The binder covered a largely hydrophobic surface of the target, a NusG-like N-terminal domain-containing protein from Bacteroidaceae. Aromatic side chains from strands and a loop lay beside the C-terminal helix, with prolines and charged residues toward one edge.

Target sequence: MEKSKQSNMIANNDMNRWCALYTAPRSERKLMQRLNEAGYAAFCPMQIVFRKWNGKTKEVFTPLFPGFLFVEETADVASFVASQNVALLVDAEGKRLSVCAEKAELAAEFAHLLK

Starting binder sequence: HASLKERISFRKALLRNVPDMNEEQRRRKNAYLRILETAERSEDEELIRETIKRAYETDDPDELEEIAEEFKEKASQ

Structure prediction before any mutation:
Amino acid sequence: MEKSKQSNMIANNDMNRWCALYTAPRSERKLMQRLNEAGYAAFCPMQIVFRKWNGKTKEVFTPLFPGFLFVEETADVASFVASQNVALLVDAEGKRLSVCAEKAELAAEFAHLLK
Amino acid sequence: HASLKERISFRKALLRNVPDMNEEQRRRKNAYLRILETAERSEDEELIRETIKRAYETDDPDELEEIAEEFKEKASQ
């Protein structure tokens, strides 16, 4: 009698949930880099903004939601971000918020929860 | 994908739920919230986009508060 391997695979599929982080505006890229280097999957939605530099117009990528970053939920991500002086978004009871959504919809889904 | 007004609404909802960590961060957060509240009422998309860009380019709470007041005055005209 052999045990099914499929139940173990199902338990591992929960890893596509996301948490929301807030950091100082203009610090998002540094935080994203530190998260990725530590092995976390971090995502910052970006937009193009035009800036003048030496009389020329340049395209600059800036966060679509300044200060906000999303990170895939893992068992230890809360401990890591606490060491970084970064806020993890929580609900009114202080419970960590997480959503299962496509990257493009993360901000909307979190905003819906926080209504 | 989300319109400018939808993104402003999302940013406001997210930002209102960020805890205050220190006085400087509290001042910046509150000034930014005032900008977003004004942006929700304004129909001047160019002014909204310019104001949000200016606000992102500064770390100084005094400057951010001035931007919020200037925007409120311009949007009320």
């Amino acid at each position: 009698m052999e045990k099914s391997k499929q139940s173990n695979m199902i338990a591992n599929n929960d890893m596509n949930r996301w948490c929301a982080l807030y950091t100082a505006p203009r610090s998002e890229r540094k935080l994203m880099q530190r998260l990725n280097e530590a092995g976390y999957a971090a995502f910052c939605p970006m937009q193009i903004v035009f800036r003048k530099w030496n009389g020329k117009t340049k395209e600059v990528f800036t966060p679509l939601f300044p200060g906000f970053l999303f990170v895939e939920e893992t068992a230890d991500v809360a401990s890591f971000v606490a060491s970084q002086n970064v806020a993890l978004l929580v609900d009114a009871e202080g419970k960590r918020l997480s959503v299962c959504a496509e990257k493009a919809e993360l901000a909307a889904e979190f905003a819906h929860l926080l209504k | 994908h989300a319109s400018l007004k939808e993104r402003i609404s999302f940013r406001k909802a997210l930002l209102r739920n960020v805890p205050d960590m220190n006085e400087e961060q509290r001042r910046r957060k509150n000034a930014y919230l005032r900008i977003l509240e004004t942006a929700e009422r304004s129909e001047d998309e160019e002014l909204i986009r310019e104001t949000i860009k200016r606000a992102y380019e500064t770390d100084d709470p005094d400057e951010l508060e001035e931007i919020a007041e200037e925007f409120k005055e311009k949007a009320s005209q």

The 77-residue minibinder laid helix 1 and the following loop across the target's Tyr22, Phe65, Phe68 and C-terminal helix, while its helix 3 met the edge around target Arg26, Glu28 and Arg51. Each variant changed the parent, meaning the best binder up to that point. All structures and outcomes here are computed predictions, and real binding may differ.

## Binder positions 18 and 57

Val18Ile with Glu57Thr ranked far worse than the starting design. Val18 had rested on the target's Tyr22 and Phe68, while Glu57 had made a backbone hydrogen bond to target Arg26 and a salt bridge to target Arg51. Threonine could not preserve that charge pair, but the variant had no reliable pose, so the cause remained unclear. The parent stayed.

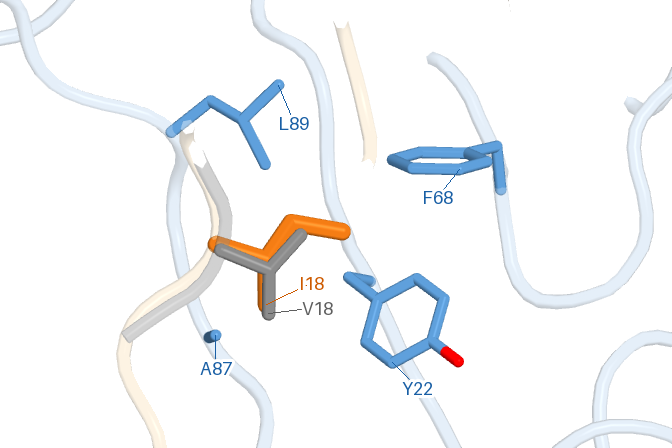
Val18Ile overlaid on the parent's pose, with the old side chain gray, the new one orange, and target Tyr22, Phe68 and Leu89 blue. These views use one predicted model apiece and draw its polar contacts as dashes; the discussion ignores those that don't recur across predictions.

## Binder positions 7 and 17

Arg7Met with Asn17Ile was predicted to bind more weakly and was dropped. Met7 kept arginine's contacts with target Leu64 and Phe65. Ile17 reached target Leu89 and Leu97 as well as the original Leu114, and binder Arg11 gained a hydrogen bond to the target's Leu64 backbone. These added contacts along helix 1 did not explain the decline.

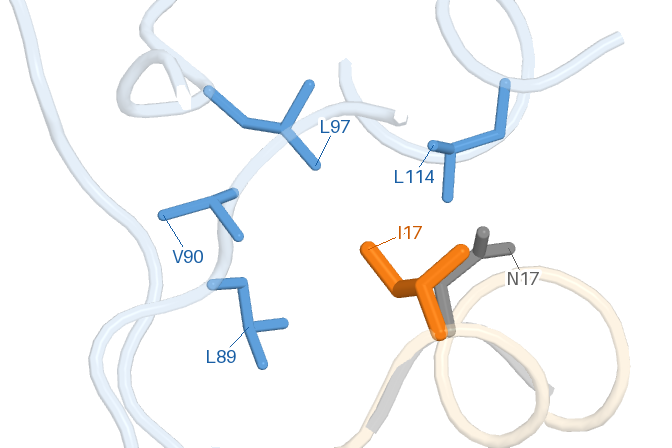
Asn17Ile beside target Leu89, Val90, Leu97 and Leu114.

## Binder positions 53 and 56

Lys53Arg with Tyr56Gln scored below the parent and was not kept. Tyr56 had lain against the target's Pro25, Arg26, Glu28, Thr62, Pro63 and Pro66, hydrogen bonding to Glu28 and the Arg26 backbone. Gln56 retained only Pro66, while Arg53 pressed against the like-charged target Arg51, which lysine had only grazed. Both lost ring packing and repulsion may have contributed.

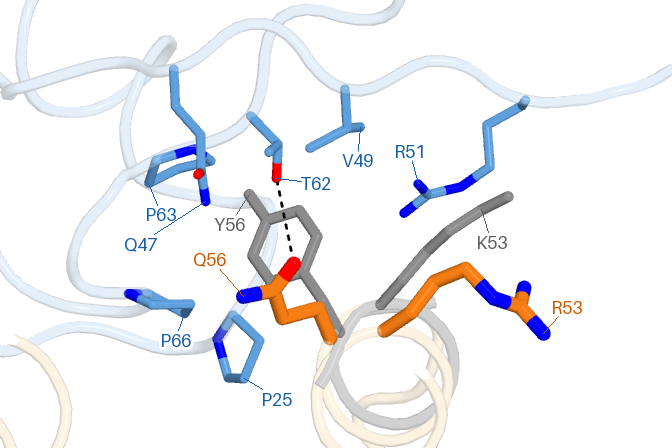
Tyr56Gln and Lys53Arg with target Pro25, Arg51, Pro63 and Pro66.

## Binder positions 32 and 57

With Tyr32Gln and Glu57Thr, predicted affinity increased, and this variant became the parent. In helix 2, Gln32 brushed target Tyr22, where tyrosine had made no consistent contact. Thr57 only grazed target Arg26, and the salt bridges from binder positions 57 and 59 disappeared.

Meanwhile, binder Arg11 gained a hydrogen bond to the target's Pro66 backbone and contact with its Phe68, and binder Leu14 reached target Ala111. Better seating of helix 1 may have outweighed the lost charge pairs, though neither change could be credited alone.

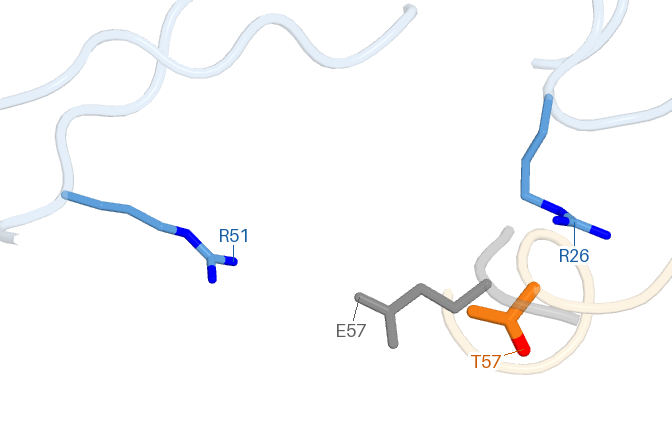
Glu57Thr near target Arg26 and Arg51.

## Binder positions 10 and 15

Phe10Tyr with Leu15Ile scored far below the new parent and was discarded. Phe10 had sat against target Phe65, Ala108 and Ala111, and Leu15 against target Tyr22 and Phe68. The variant could not be placed with confidence. A hydroxyl may have been costly in that nonpolar site, or the β-branched isoleucine may have fitted helix 1 poorly.

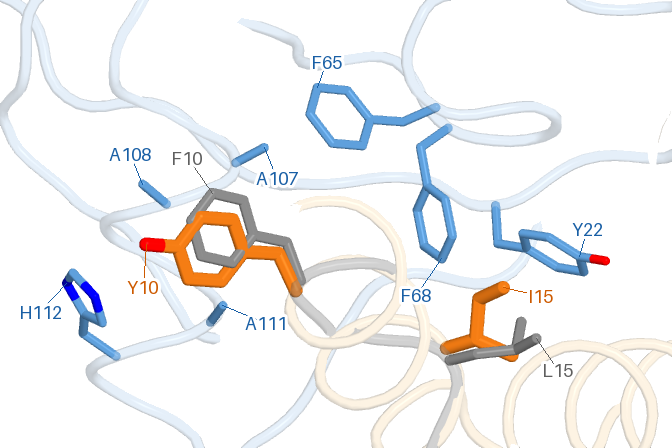
Phe10Tyr and Leu15Ile laid onto the parent's pose, with target Tyr22, Phe65, Phe68, Ala108 and Ala111.

## Binder positions 25 and 57

Gln25Leu with Thr57Ser ranked about the same as the parent, which was retained. Leu25 settled against target Tyr22, which glutamine had only brushed, and Ser57 touched target Arg26 as lightly as threonine had. Binder Pro19 lost contact with target Leu88. The extra hydrophobic contact from helix 2 came with no net gain.

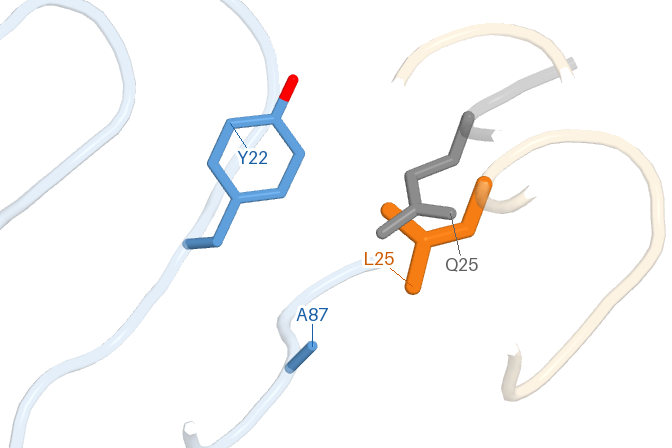
Gln25Leu beside target Tyr22 and Ala87.

## Binder positions 21 and 22

Met21Arg with Asn22Ser left predicted affinity essentially unchanged and was not adopted. Met21 had leaned on target Asn85 and Ala87, whereas Arg21 only skimmed target Val86 and Ala87. Ser22 lost a faint contact with target Asn85. Elsewhere, binder Asp59 regained its salt bridge to target Arg26, while binder Leu14 and Pro19 lost some packing. This stretch of the binder's loop seemed tolerant.

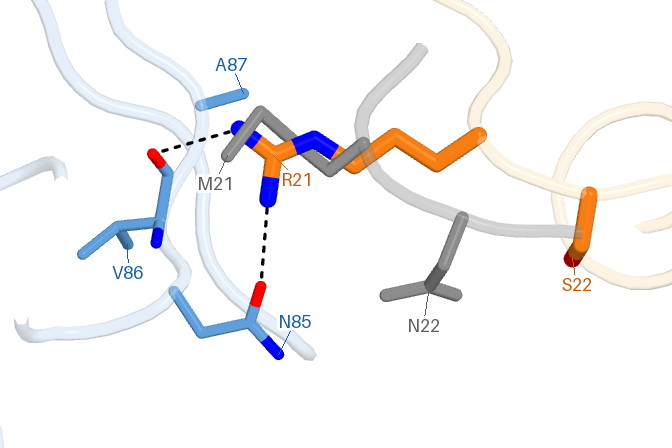
Met21Arg and Asn22Ser against target Asn85, Val86 and Ala87.

## Binder positions 14 and 59

Leu14Tyr with Asp59Lys was predicted to bind far more weakly, so the parent stood. Leu14 had nestled among target Phe68, Leu89, Phe110 and Ala111, and Asp59 had lain at the fringe of target Pro25 and Arg26. No dependable pose emerged. Tyrosine may have overfilled the hydrophobic site, and lysine would have brought positive charge near the target's arginine.

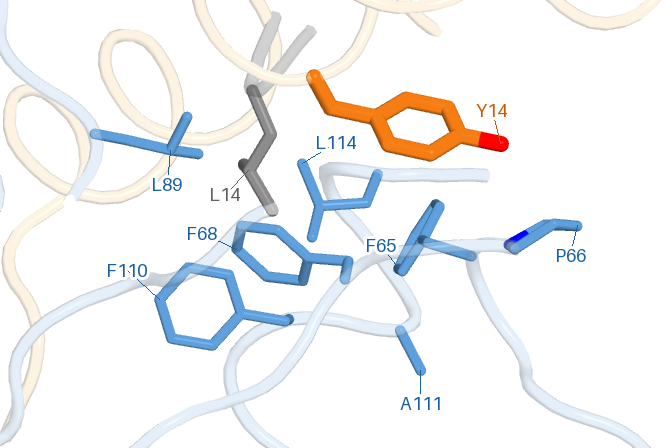
Leu14Tyr among target Phe68, Leu89, Phe110 and Ala111.

## Binder positions 11 and 58

Arg11Val with Thr58Tyr ranked far worse and was set aside. Arg11 had lain along target Pro66 and Phe68 and hydrogen bonded to that proline's backbone, while Thr58 had scarcely touched target Pro25 and Arg26. Valine has neither arginine's reach nor its side-chain donors, a plausible cause, but the pose was uncertain and the bulky Tyr58 could also have interfered.

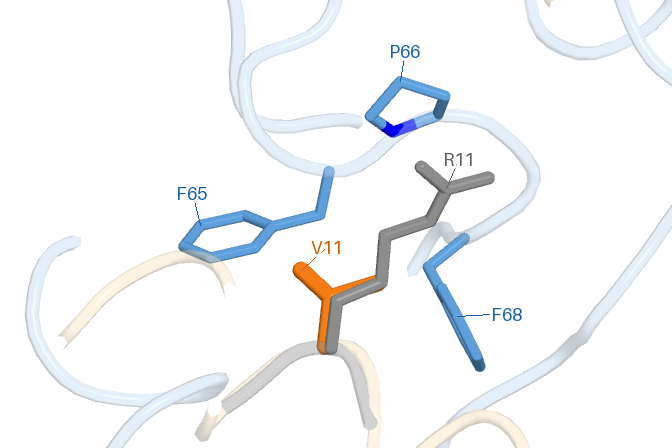
Arg11Val superposed on the parent's pose, with target Phe65, Pro66 and Phe68.

## Binder positions 18 and 54

Val18Ile with Arg54Lys was predicted to bind more tightly, and both changes were carried forward. Ile18 met the same target residues as valine, Tyr22, Phe68 and Leu89, and neither residue at binder position 54 made steady contact. Binder Arg11 added packing against target Phe65, while binder Pro19 loosened from target Ala87 and Leu88, and binder Tyr56 lost a backbone hydrogen bond to target Arg26.

Isoleucine's extra carbon may have filled the aromatic patch better. Yet Ile18 and Thr57 together had ranked far worse in the first variant, which lacked Gln32 and Lys54, so any benefit apparently depended on the surrounding sequence.

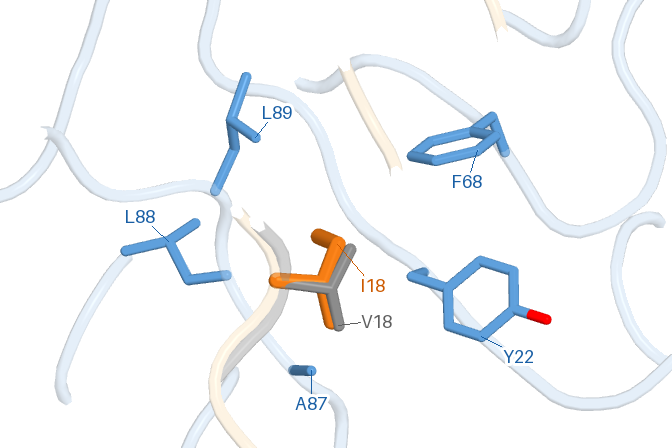
Val18Ile against target Tyr22, Phe68 and Leu89.

## Binder positions 11 and 17

With Arg11Met and Asn17Val, predicted affinity decreased sharply, and neither was kept. In the new parent, Arg11 had hydrogen bonded to the target's Pro66 backbone, while Asn17 had touched target Leu114 and made a main-chain hydrogen bond with target Val90. The variant's placement was unreliable. Methionine can mimic arginine's aliphatic stem but not its polar tip, which may have mattered, as may valine's low helix propensity.

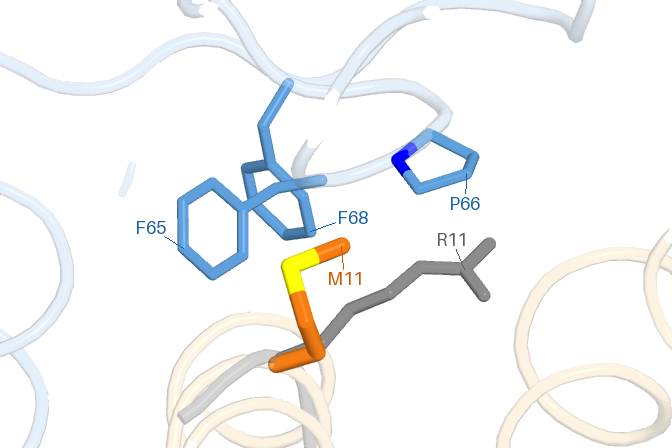
Arg11Met laid onto the parent's pose beside target Phe65, Pro66 and Phe68.

## Binder positions 22 and 56

Asn22Gly with Tyr56His scored far below the parent and was dropped. His56 found a hydrogen bond to target Gln47 and stayed on Pro66, but gave up tyrosine's contacts with target Pro25, Arg26, Glu28 and Pro63. Gly22 lost a light touch on target Asn85, and binder Asn17 lost its bond to target Val90. The smaller ring probably could not span the site, though glycine may also have loosened the loop.

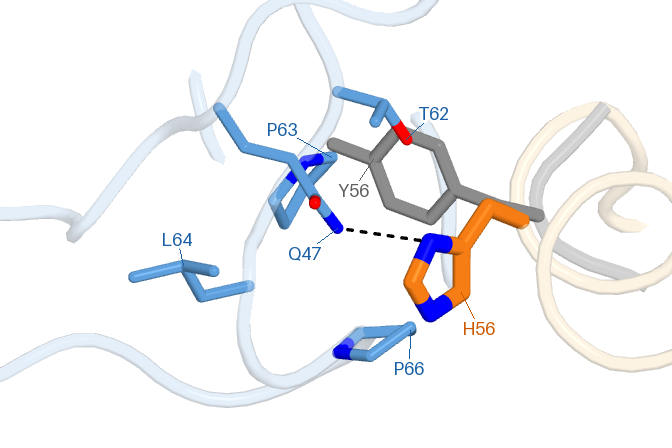
Tyr56His with the parent laid onto the new pose, near target Gln47, Pro63 and Pro66.

## Binder positions 7 and 13

Arg7Leu with Ala13Glu ranked far worse, leaving the parent in place. Arg7 had stretched over target Leu64 and Phe65, and Ala13 had faced target Ala111. With no trustworthy pose, the reason could only be inferred: glutamate may have forced bulk and charge into a close helix contact, or branched leucine may have replaced arginine's long stem poorly.

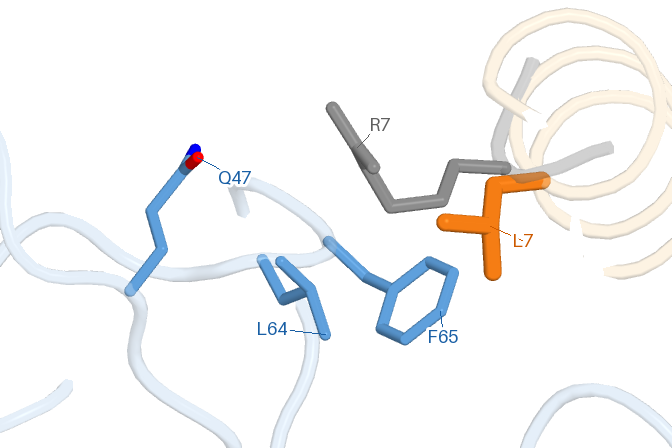
Arg7Leu overlaid on the parent's pose, with target Gln47, Leu64 and Phe65.

## Binder positions 10 and 56

Phe10Trp with Tyr56Asn decreased predicted affinity and was not retained. Trp10 kept target Phe65, Ala108 and Ala111 but lost Ala107, and binder Arg11 came away from target Phe65. Asn56 reached only target Pro66, without tyrosine's hydrogen bond to target Glu28. That resembled the earlier glutamine at this position, so the shrunken contact was a likely contributor, with tryptophan's own effect unresolved.

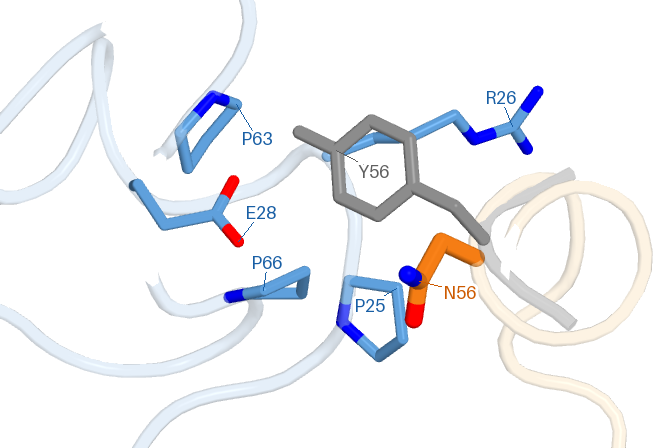
Tyr56Asn with target Pro25, Arg26, Glu28, Pro63 and Pro66.

## Binder positions 56 and 57

Tyr56Gln with Thr57Gln was predicted to bind much more weakly, and the parent remained. Tyr56 had bridged the target's prolines and Glu28, and in this parent Thr57 had made a backbone hydrogen bond to target Arg26. No convincing complex was modelled. Flexible amides probably could not replace the flat aromatic surface that proline rings tend to stack against.

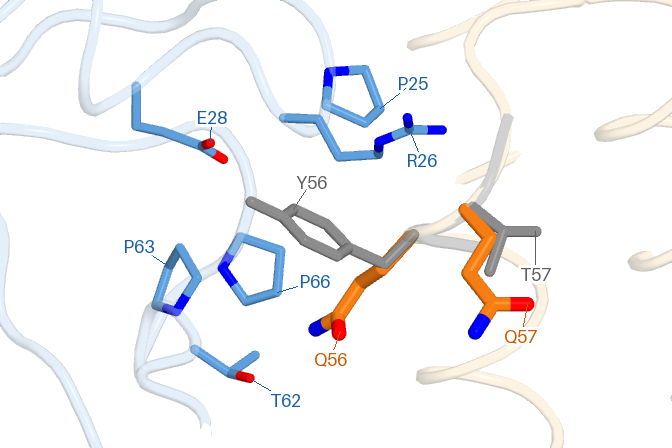
Tyr56Gln and Thr57Gln superposed on the parent's pose, near target Pro25, Arg26, Glu28 and Pro66.

## Binder positions 53 and 56 again

Lys53Asn with Tyr56Ala scored far below the parent and was discarded. Asparagine removed the positive charge that Lys53 had held near target Arg51, while alanine removed the ring and hydroxyl that had engaged the target's prolines and Glu28. The pose was uncertain, but any relief of repulsion was presumably small beside the loss of tyrosine.

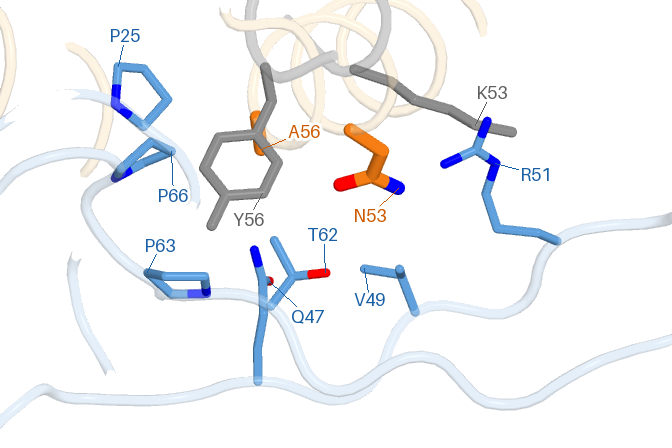
Tyr56Ala and Lys53Asn with target Pro25, Arg51, Pro63 and Pro66.

## Binder positions 19 and 56

Pro19Val with Tyr56Trp ranked far worse and was not adopted. Pro19 had only skimmed target Ala87, Leu88 and Val90, though it may have stiffened the binder's loop. Tryptophan kept an aromatic face at position 56 but was larger and lacked the hydroxyl suited to target Glu28. No reliable pose was found, and either poor fit or a looser loop could have been responsible.

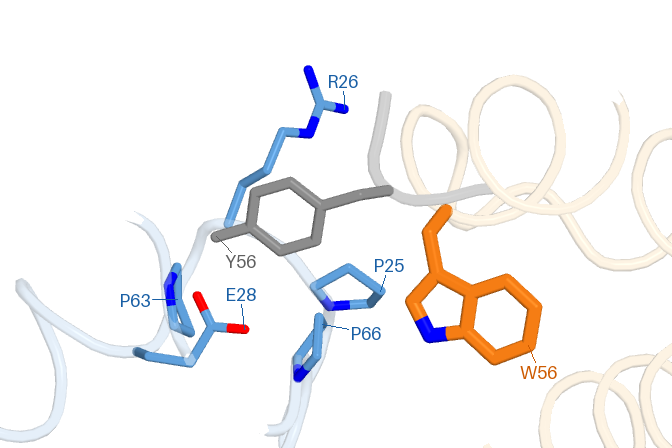
Tyr56Trp laid onto the parent's pose among target Pro25, Arg26, Glu28, Pro63 and Pro66.

## Binder positions 7 and 18

With Arg7Phe and Ile18Val, predicted affinity decreased greatly, and the parent was kept. Phe7 reached beyond target Leu64 and Phe65 to Phe110 and Leu114, and the binder shifted. Val18 lost target Leu89, binder Phe10 left target Ala108 and Ala111, and binder Arg11 lost its bond to the target's Pro66 backbone. The new ring may have gained its contacts by drawing helix 1 out of position.

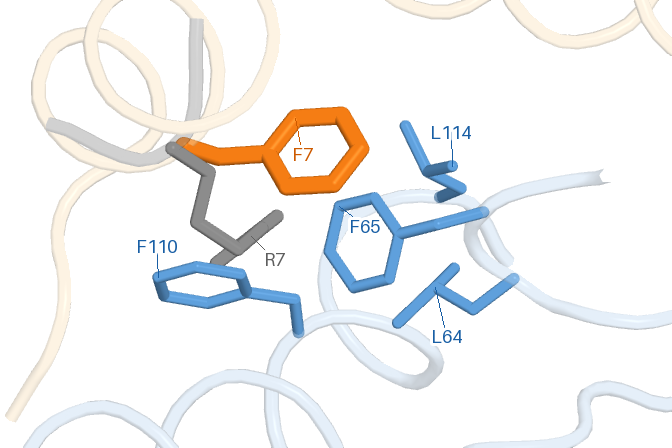
Arg7Phe with the parent laid onto the new pose, beside target Leu64, Phe65, Phe110 and Leu114.

## The resulting design and what the target favored

The best design overall carried Val18Ile, Tyr32Gln, Arg54Lys and Glu57Thr. It ranked better than the start and had a confidently predicted interface.

Final binder sequence: HASLKERISFRKALLRNIPDMNEEQRRRKNAQLRILETAERSEDEELIRETIKKAYTTDDPDELEEIAEEFKEKASQ

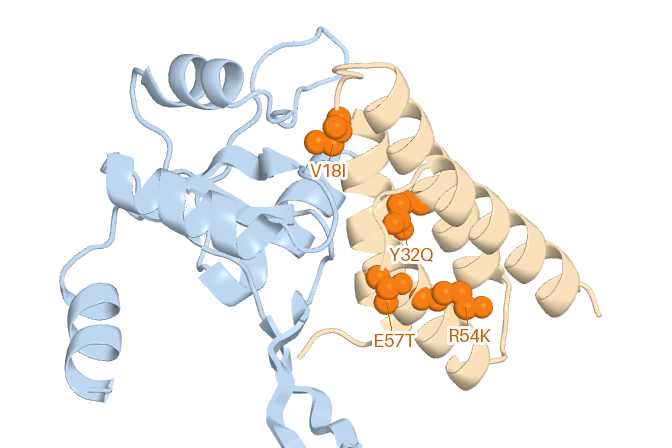
The whole final complex, with the target pale blue, the binder pale orange and the side chains that differ from the start as orange spheres.

The predictions favored a closely fitted hydrophobic face on binder helix 1 and its following loop: Phe10 against target Phe65 and the C-terminal helix, a small Ala13 opposite target Ala111, and aliphatic Leu14, Leu15 and Ile18 around target Phe68. They also favored arginine at binder positions 7 and 11, with Arg11 both packing and bonding to the target's Pro66 backbone. On helix 3 they favored Tyr56, whose ring lay against the target's prolines while it hydrogen bonded to target Glu28. Every variant that replaced it ranked worse.

Binder positions 21, 22 and 25 appeared more forgiving, and the peripheral salt bridges were dispensable. The predictions went against variants that put larger aromatics or a new charge into the helix 1 face, removed the polar tip of binder Arg11, or pushed positive charge toward target Arg26 or Arg51. Because changes came in pairs, each of these preferences remained an inference, but overall the predictions favored keeping helix 1 and Tyr56 seated over simply adding hydrophobic contacts.